Changes to a minibinder against a Segatella copri DUF1573 protein

The target is a DUF1573 domain-containing protein from Segatella copri; the sequence used may represent a single domain of it.

Target sequence: MKKLFFLLWMTGIGCLTMAKNPVGKIEFEKTSFHFGTFEKRIVRTCVFVFKNTGSAPVVINQVNTTCNCTSVRFAQIPILPNKKGYITVIYDGKYYNKGHFRKSIDVWSNAENGMVRLFISGTTK

Starting binder, 74 residues: DEPPFYFEFDTKDPEEINEIMMGMIENENGYKPSVADYEEYIKEFKKSAEYQGSEELKKAVKLLEEKLEKLKAQ

In silico complex, binder last:
Amino acid sequence: MKKLFFLLWMTGIGCLTMAKNPVGKIEFEKTSFHFGTFEKRIVRTCVFVFKNTGSAPVVINQVNTTCNCTSVRFAQIPILPNKKGYITVIYDGKYYNKGHFRKSIDVWSNAENGMVRLFISGTTK
Amino acid sequence: DEPPFYFEFDTKDPEEINEIMMGMIENENGYKPSVADYEEYIKEFKKSAEYQGSEELKKAVKLLEEKLEKLKAQ
């Protein structure tokens, strides 16, 4: 019993030591998503996936968009080391002019790499 | 008579799509989402899968429904 607990503690010490002044790091699989051409009455949704490749929890503080056509849902919990986080981007072009669009999404976090910019694009008809 | 949300994923693998779906639910509701949380997301994903005629989305939703059934049995 004590030996097993000690071995688990030794393994945990290694991780804790690395995380003593830890920083989170966000690594997105992709930073752009292209919707192609679609009817503007259709609400389109995509998901940007990231991994916390750092040693501390990542918290998304704020996500900014440039247009009321673009909404974002994002992680409301801390993303632990080696866990994935998800940012859902919703484009509703129903009340906007037809044509090409490219919108940026600024993701602010406590991660070492700070703000990350994502893009969505497409053409409405 | 609004069309449902059109969910699009960068993968065609139903298991990977299901992982993303579960992550979306967890990201907004915590690592232990309730039955109600799953039911709300499943409703929207299912509408989208049918609207798109997407077999991979239908399969991913089926995996999500299996998770929900296990949760209900607890």
């Amino acid at each position: 019993m004590k030996k097993l607990f000690f071995l688990l503690w030794m393994t945990g010490i290694g991780c804790l030591t690395m995380a003593k002044n830890p920083v989170g790091k966000i690594e997105f699989e992709k930073t752009s998503f292209h919707f192609g051409t679609f009817e503007k009455r259709i609400v389109r949704t995509c998901v940007f996936v990231f991994k916390n490749t750092g040693s501390a929890p990542v918290v998304i503080n704020q996500v900014n968009t440039t247009c009321n056509c673009t909404s974002v849902r994002f992680a409301q919990i801390p993303i632990l080391p080696n866990k994935k986080g998800y940012i859902t981007v919703i484009y509703d072009g129903k009340y906007y002019n037809k044509g090409h669009f490219r919108k940026s999404i600024d993701v602010w976090s406590n991660a070492e790499n700070g703000m990350v910019r994502l893009f969505i694009s497409g053409t409405t008809k | 008579d609004e069309p449902p949300f059109y969910f699009e994923f960068d993968t065609k693998d139903p298991e990977e799509i299901n992982e993303i779906m579960m992550g979306m639910i967890e990201n907004e509701n915590g690592y232990k989402p309730s039955v109600a949380d799953y039911e709300e997301y499943i409703k929207e994903f299912k509408k989208s899968a049918e609207y798109q005629g997407s077999e991979e989305l239908k399969k991913a939703v089926k995996l999500l429904e299996e998770k929900l059934e296990k949760l209900k049995a607890q």

The site spanned target strand residues, including F33, R44 to V47, V49, R73 and K84 to Y86, and loop residues such as K30, F35, I42, V43 and A75 to I77. The starting binder met it with an extended N-terminal loop, which paired its backbone with target V43 and T45, and with helix 1 and the loop beyond it.

All structures and binding outcomes here are predictions, unsupported by any measured affinity. Each mutant was made from, and compared with, the best design up to that point, called the reference.

1. Y51->F, in binder helix 2, left predicted affinity about the same. The tyrosine had only grazed target R41 and I42, while the phenylalanine, lacking the hydroxyl, rested against I42. A salt bridge also appeared between binder E19 and target K84. Neither contact brought a clear benefit, and the starting design remained the reference.

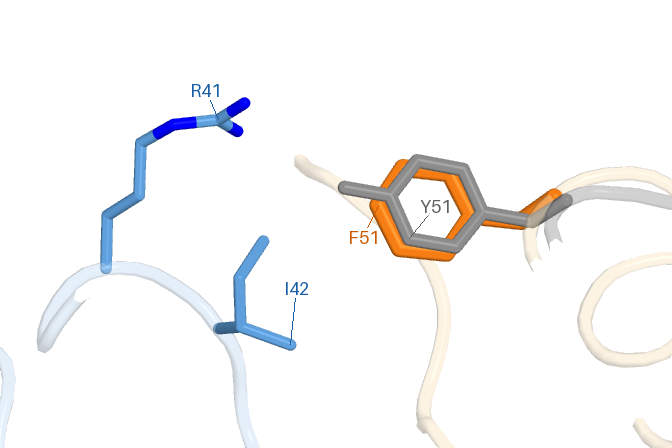
Y51->F near target R41 and I42, with the old side chain in gray, the new one in orange and target residues in blue. These views use one predicted model apiece and draw its polar contacts as dashes; a bond that most other predictions lack is treated as absent in the text.

2. With E8->S, in the binder's N-terminal loop, the modelled interface improved. The glutamate had lain against target F33 and formed a salt bridge with R44. Serine hydrogen-bonded to R44 instead, touched both F33 and F35, and kept the backbone pairing with T45. A small polar group probably suited this partly aromatic spot better than a long charged one. The bridge from binder E19 to target K84 appeared again, but it had not been enough to help mutant 1. This mutant became the reference.

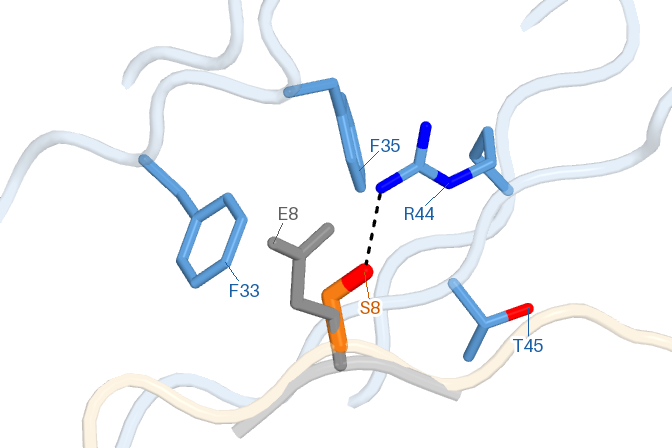
E8->S with target F33, F35, R44 and T45.

3. F9->V, at the next position in that loop, was predicted to bind worse. The phenylalanine had made only light contact with target F33 and V47. Valine kept the slight touch on F33, and binder F7 now reached V47. Such small differences explain the result poorly, though the large ring may have helped to support the binder's own structure. F9 was retained.

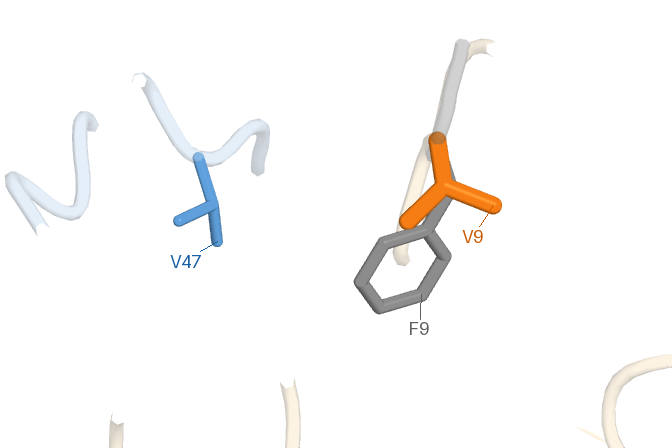
F9->V beside target V47.

4. For G23->I, in binder helix 1, the predicted effect was negative. Glycine had sat just within reach of target Y86, whereas isoleucine pressed against K84 and G85. Other contacts were rearranged: binder I20 lost target Y86 and binder E28 its close fit against R73, while binder F5, M24 and N27 gained contacts with target I90, Y86 and the K84 backbone, respectively. The branched side chain probably nudged the helix out of a better position, so the added contacts were no advantage. The glycine stayed.

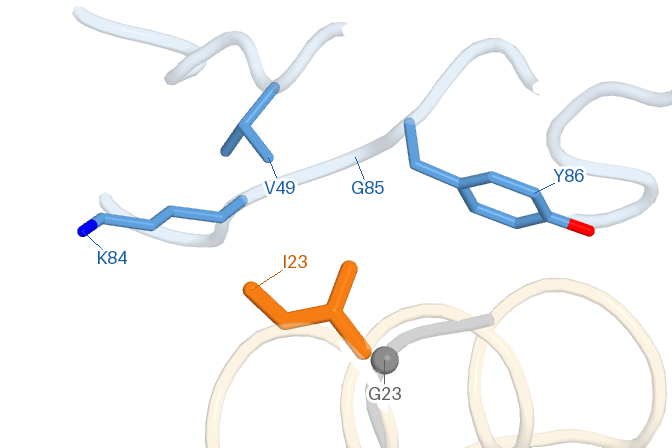
G23->I with target V49, K84, G85 and Y86.

5. E28->K, further along helix 1, was expected to be a much weaker binder. The glutamate had lain along target R73 and formed a salt bridge with it. Lysine lost both interactions and merely brushed Q76. Binder Y31 also lost its contact with target I77 and its hydrogen bond to the P78 backbone, although binder P4 gained target R41. Placing a positive charge opposite an arginine plausibly unsettled this end of the interface. The change was dropped.

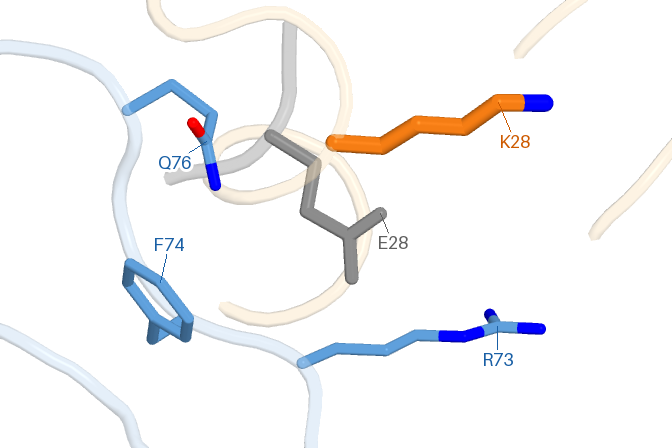
E28->K near target R73, F74 and Q76.

6. Predicted affinity decreased with D10->L, in the N-terminal loop. Both side chains touched target K30 and F33, but only aspartate could form the salt bridge with K30. Binder F9 gained contact with target V47, and the bridge from binder E19 to target K84 disappeared. Hydrophobic contact apparently could not replace the charge pairing with K30, and the reference was unchanged.

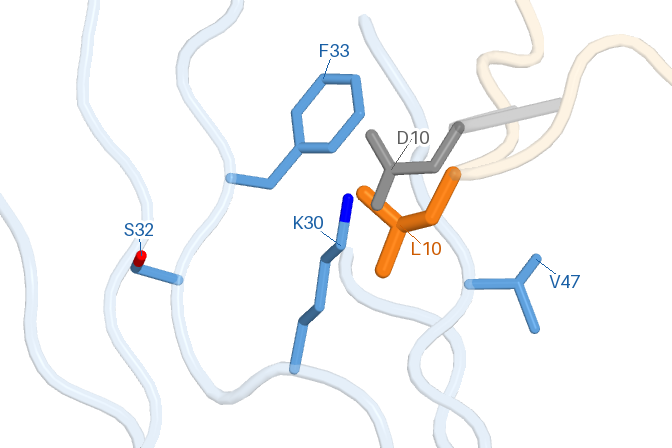
D10->L with target K30, S32, F33 and V47.

7. The change N27->V, in helix 1, made the modelled interface deteriorate sharply. Asparagine had nestled against target A75 and Y86 and hydrogen-bonded to the Y86 backbone, while its own backbone bonded to that of Q76. Valine still touched A75 and Y86 and added I79, but the hydrogen bonds were gone. Elsewhere, binder E28 loosened against target R73, while binder P3 and M24 gained target V43 and Y86. The likely cost was leaving target backbone groups without a polar partner; valine is also a poor helix former. It was not kept.

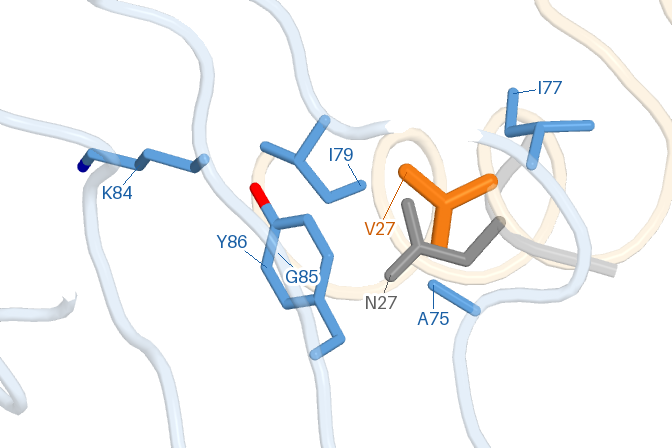
N27->V among target A75, I77, I79, K84, G85 and Y86.

8. I20->A, earlier in the same helix, was predicted to bind far worse. Isoleucine had covered a hydrophobic patch formed by target V47, V49 and Y86, of which alanine reached only Y86. A new contact between binder P4 and target R41 did not compensate. Burying the two valines appeared to be a major part of the modelled interaction, and I20 was retained.

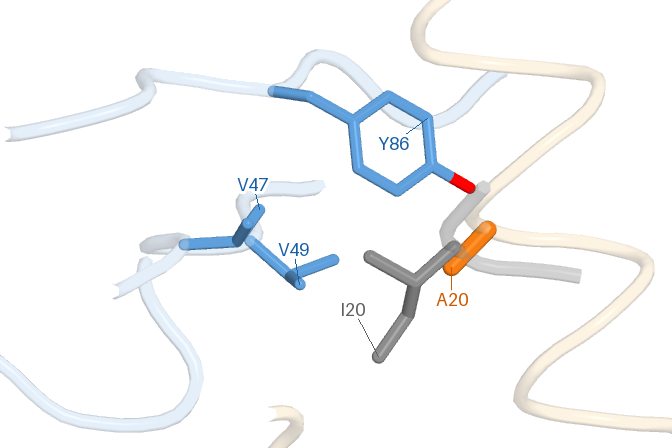
I20->A facing target V47, V49 and Y86.

9. D10->E, in the N-terminal loop, had an essentially neutral predicted effect. Glutamate reproduced the aspartate's contacts with target K30 and F33, including the salt bridge to K30. Taken with the leucine of mutant 6, this suggested that negative charge mattered here more than exact length, perhaps because a flexible lysine can adjust to either acid. The reference kept D10.

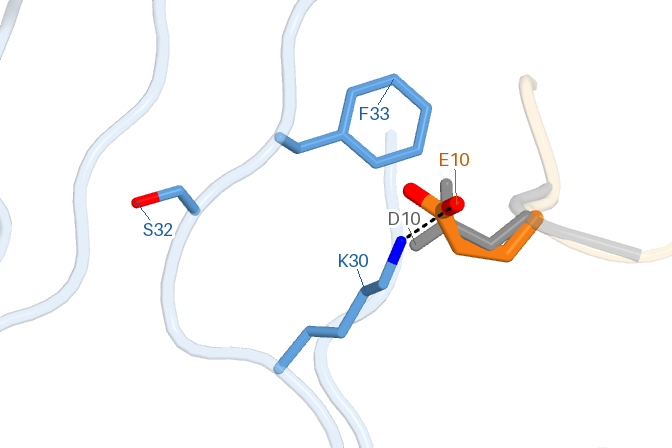
D10->E with target K30, S32 and F33.

10. With S8->L, in the same loop, predicted affinity decreased. Leucine preserved the contacts with target F33 and F35 and the backbone pairing with T45, but could only lean against R44, to which serine had hydrogen-bonded. Serine had now outperformed both a larger acid and a larger hydrophobic residue, which suggested that small size and hydrogen bonding were useful together. S8 stayed.

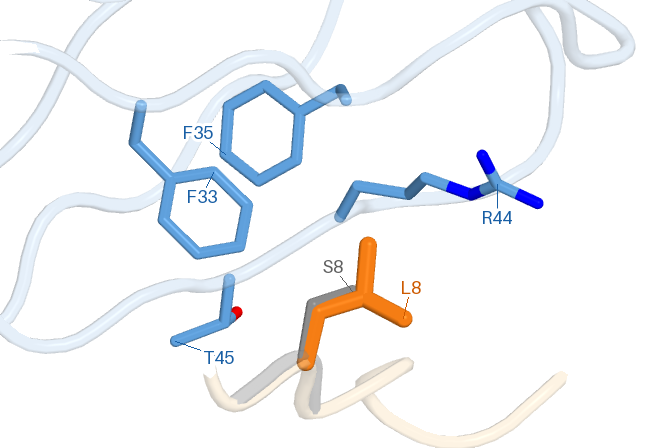
S8->L with target F33, F35, R44 and T45.

11. Y6->R, also in the N-terminal loop, had a strongly negative predicted effect. The tyrosine had rested against target I42 and R44. Arginine kept the backbone hydrogen bonds to V43 and T45 and still touched R44, but it lost I42 and brought its positive charge close to that of R44. The bridge from binder E19 to target K84 was lost as well. Repulsion and the removal of the aromatic surface probably both contributed, even with the backbone pairing intact. The change was discarded.

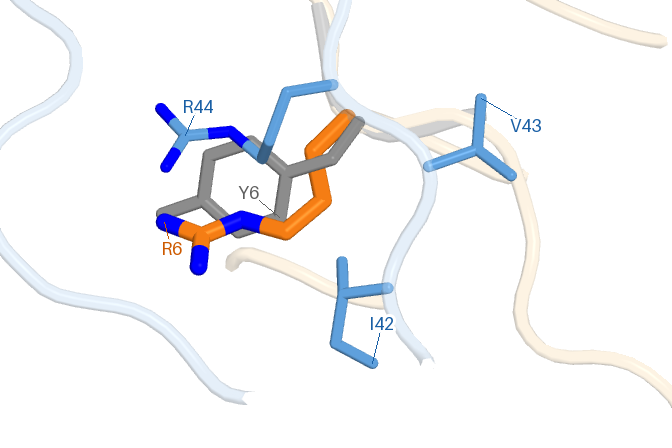
Y6->R beside target I42, V43 and R44.

12. F5->T + Y31->F, in the loops before and after helix 1, was expected to be a stronger binder. F5 had simply touched target V43; threonine kept that contact and added hydrogen bonds to the V43 backbone and to T45. Y31 had contacted target I77 and L80 and hydrogen-bonded to the P78 backbone, whereas phenylalanine retained only I77. Binder E28 also gained a hydrogen bond to target T88. The threonine's polar contacts offer a plausible explanation, but neither change was tested alone, so the credit cannot be assigned. Both were carried into the new reference.

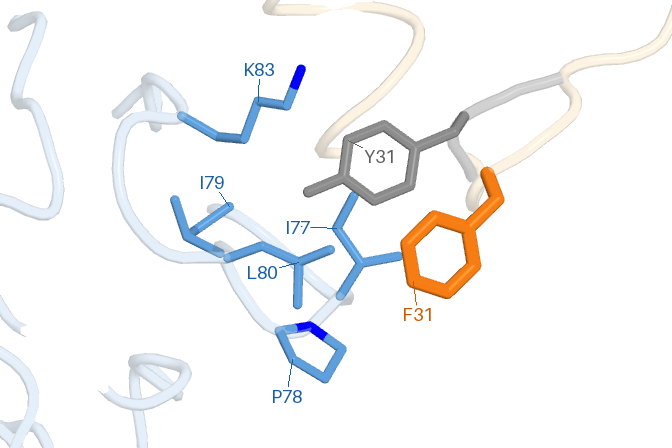
Y31->F, one of the two changes, with target I77, P78, I79, L80 and K83.

13. F9->K + F31->D, in those same two loops, was predicted to bind far worse. F9 had lightly touched target F33 and V47, and F31 had lain against I77. The mutant could not be placed reliably on the target, so there were no new contacts to interpret. Replacing two aromatic residues with charged ones may have disturbed the binder's fold or its nonpolar contacts, but their separate effects are unknown. Neither change was kept.

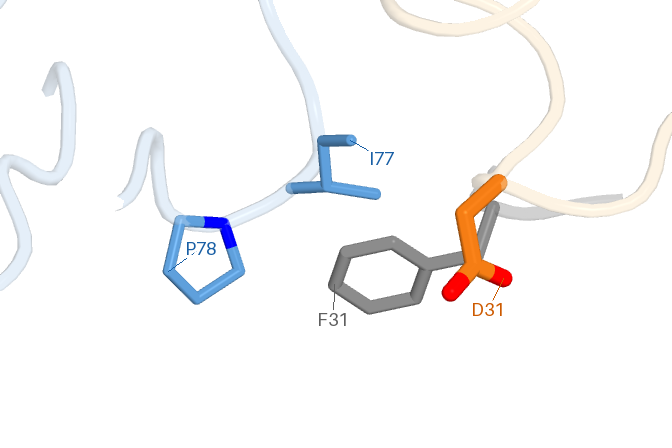
F31->D, one of the two changes, near target I77 and P78.

14. With I20->W + N27->L, both in helix 1, predicted affinity decreased steeply. I20 had covered target V47, V49 and Y86, and N27 had hydrogen-bonded to the target backbone at Q76 and Y86. No trustworthy bound arrangement emerged for the mutant. Tryptophan may have been too bulky for the patch, and leucine, like the valine of mutant 7, lacks a polar side chain. Either or both could have been responsible, and both were dropped.

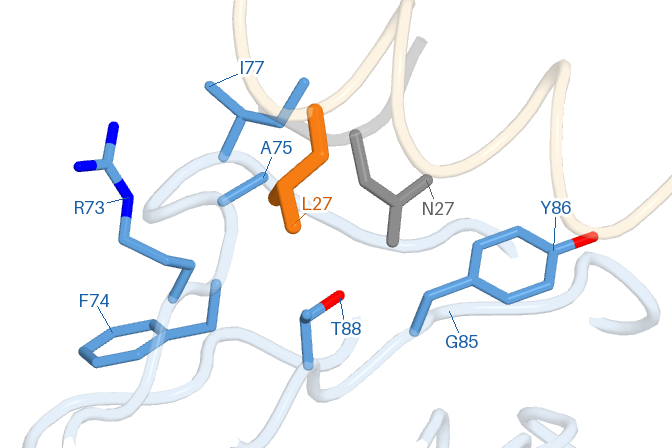
N27->L, one of the two changes, with target R73, F74, A75, I77, G85, Y86 and T88.

15. E2->V, at the binder's N-terminal tip, made little difference to predicted binding. The glutamate had formed a salt bridge with target K94 in the starting design but only skimmed it in the current reference. Valine had no persistent target contact, and binder F31 slipped away from target I77. Both lost contacts therefore seemed peripheral. The reference stood.

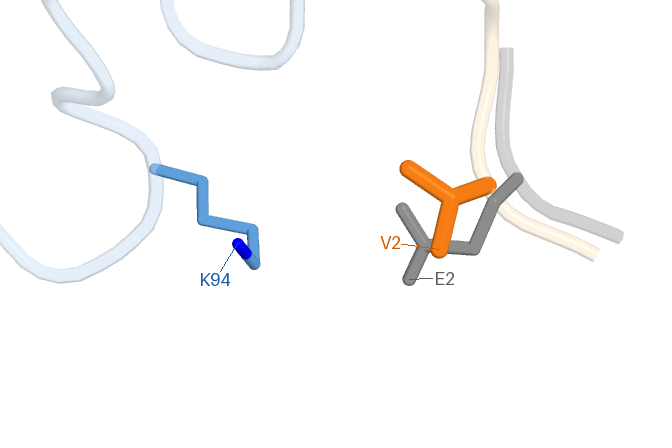
E2->V near target K94.

16. The modelled interface deteriorated with E28->S, in helix 1. In this reference the glutamate lay against target R73 and hydrogen-bonded to T88. Serine still touched R73 but made no bond to T88. Binder F31 again lost target I77, and binder P3 gained target R41. Glutamate's reach, and perhaps its charge near the arginine, seemed useful, consistent with the larger penalty for lysine in mutant 5. E28 was retained.

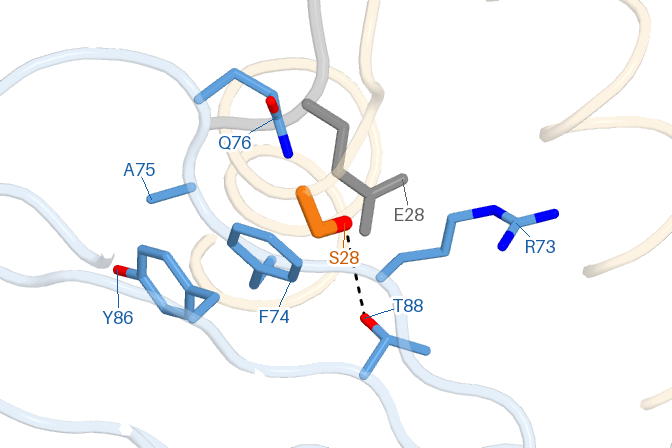
E28->S with target R73, F74, A75, Q76, Y86 and T88.

17. M24->F, in the middle of the binding face of helix 1, was expected to be a far weaker binder. Methionine had rested on target V47, but the phenylalanine lay against T88 instead. Binder E28 lost its hydrogen bond to T88, binder N27 its backbone bond to target Q76, and binder Y6 its contact with target R44. The rigid ring probably could not fit where the flexible methionine had, and disturbed its neighbors. The change was not carried forward.

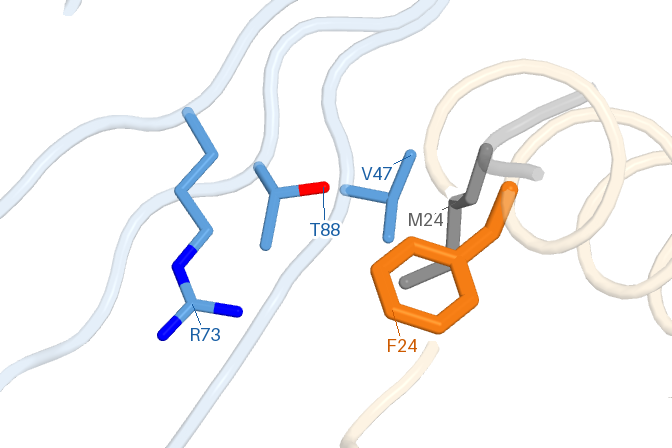
M24->F with target V47, R73 and T88.

18. For N27->Q, in helix 1, the predicted effect was positive. Glutamine preserved the asparagine's contacts with target A75 and Y86 and its hydrogen bonds to the Q76 and Y86 backbone. One methylene longer, it also reached I77 and I79 and hydrogen-bonded to the K84 backbone. Binder F31 lost target I77. Valine had also touched I79, so the benefit probably came from extending the contacts while keeping an amide. This mutant became the reference.

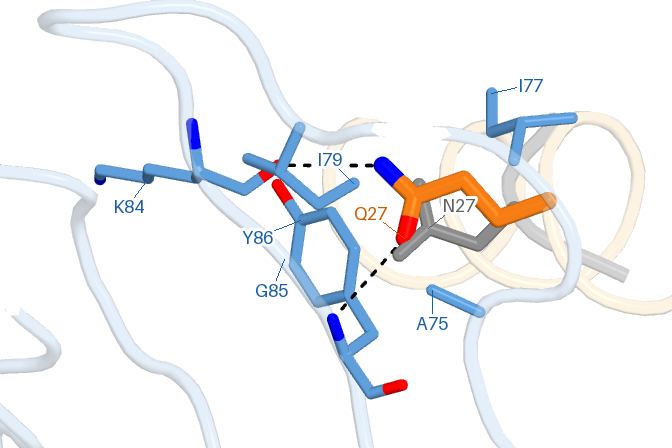
N27->Q among target A75, I77, I79, K84, G85 and Y86.

Mutant 18 was the best design overall and carried F5->T + E8->S + N27->Q + Y31->F. It was predicted to bind far better than the starting design, and its interface was modelled with confidence.

Final sequence: DEPPTYFSFDTKDPEEINEIMMGMIEQENGFKPSVADYEEYIKEFKKSAEYQGSEELKKAVKLLEEKLEKLKAQ

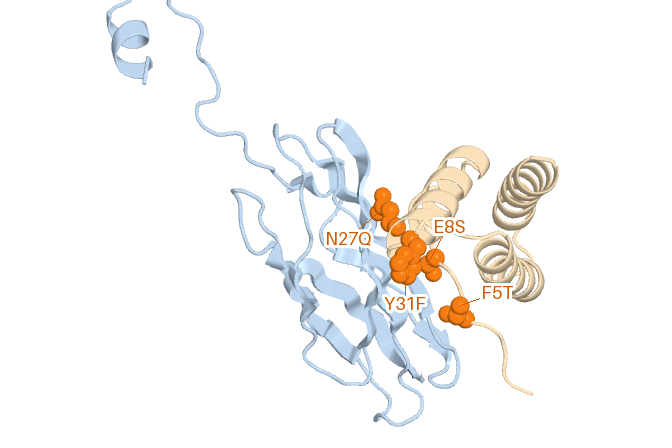
The whole final complex, with the target in pale blue, the binder in pale orange and side chains that differ from the start as orange spheres.

For this target, the predictions favored a binder loop paired with the backbone of target V43 and T45. Along that loop they favored an aromatic residue at binder position 6 beside target R44, a small polar serine at 8 between target F33, F35 and R44, and either acid at 10 opposite target K30. Phenylalanine was preferred at 9 despite its slight contact. Threonine at 5 and phenylalanine at 31 were favorable as a pair, while the changes tried at 2 and 51 mattered little.

On helix 1, the predictions favored isoleucine at binder position 20 over target V47, V49 and Y86, glycine at 23, and flexible methionine at 24 against target V47. Position 27 did best with glutamine, whose amide reached the target backbone at K84 and Y86, and position 28 with glutamate near target R73 and T88. They disfavored positive charges facing target R44 or R73, shrinking the side chain at 20, adding bulk at 23 or 24, and exchanging the polar residues at 8, 10 or 27 for hydrophobic ones.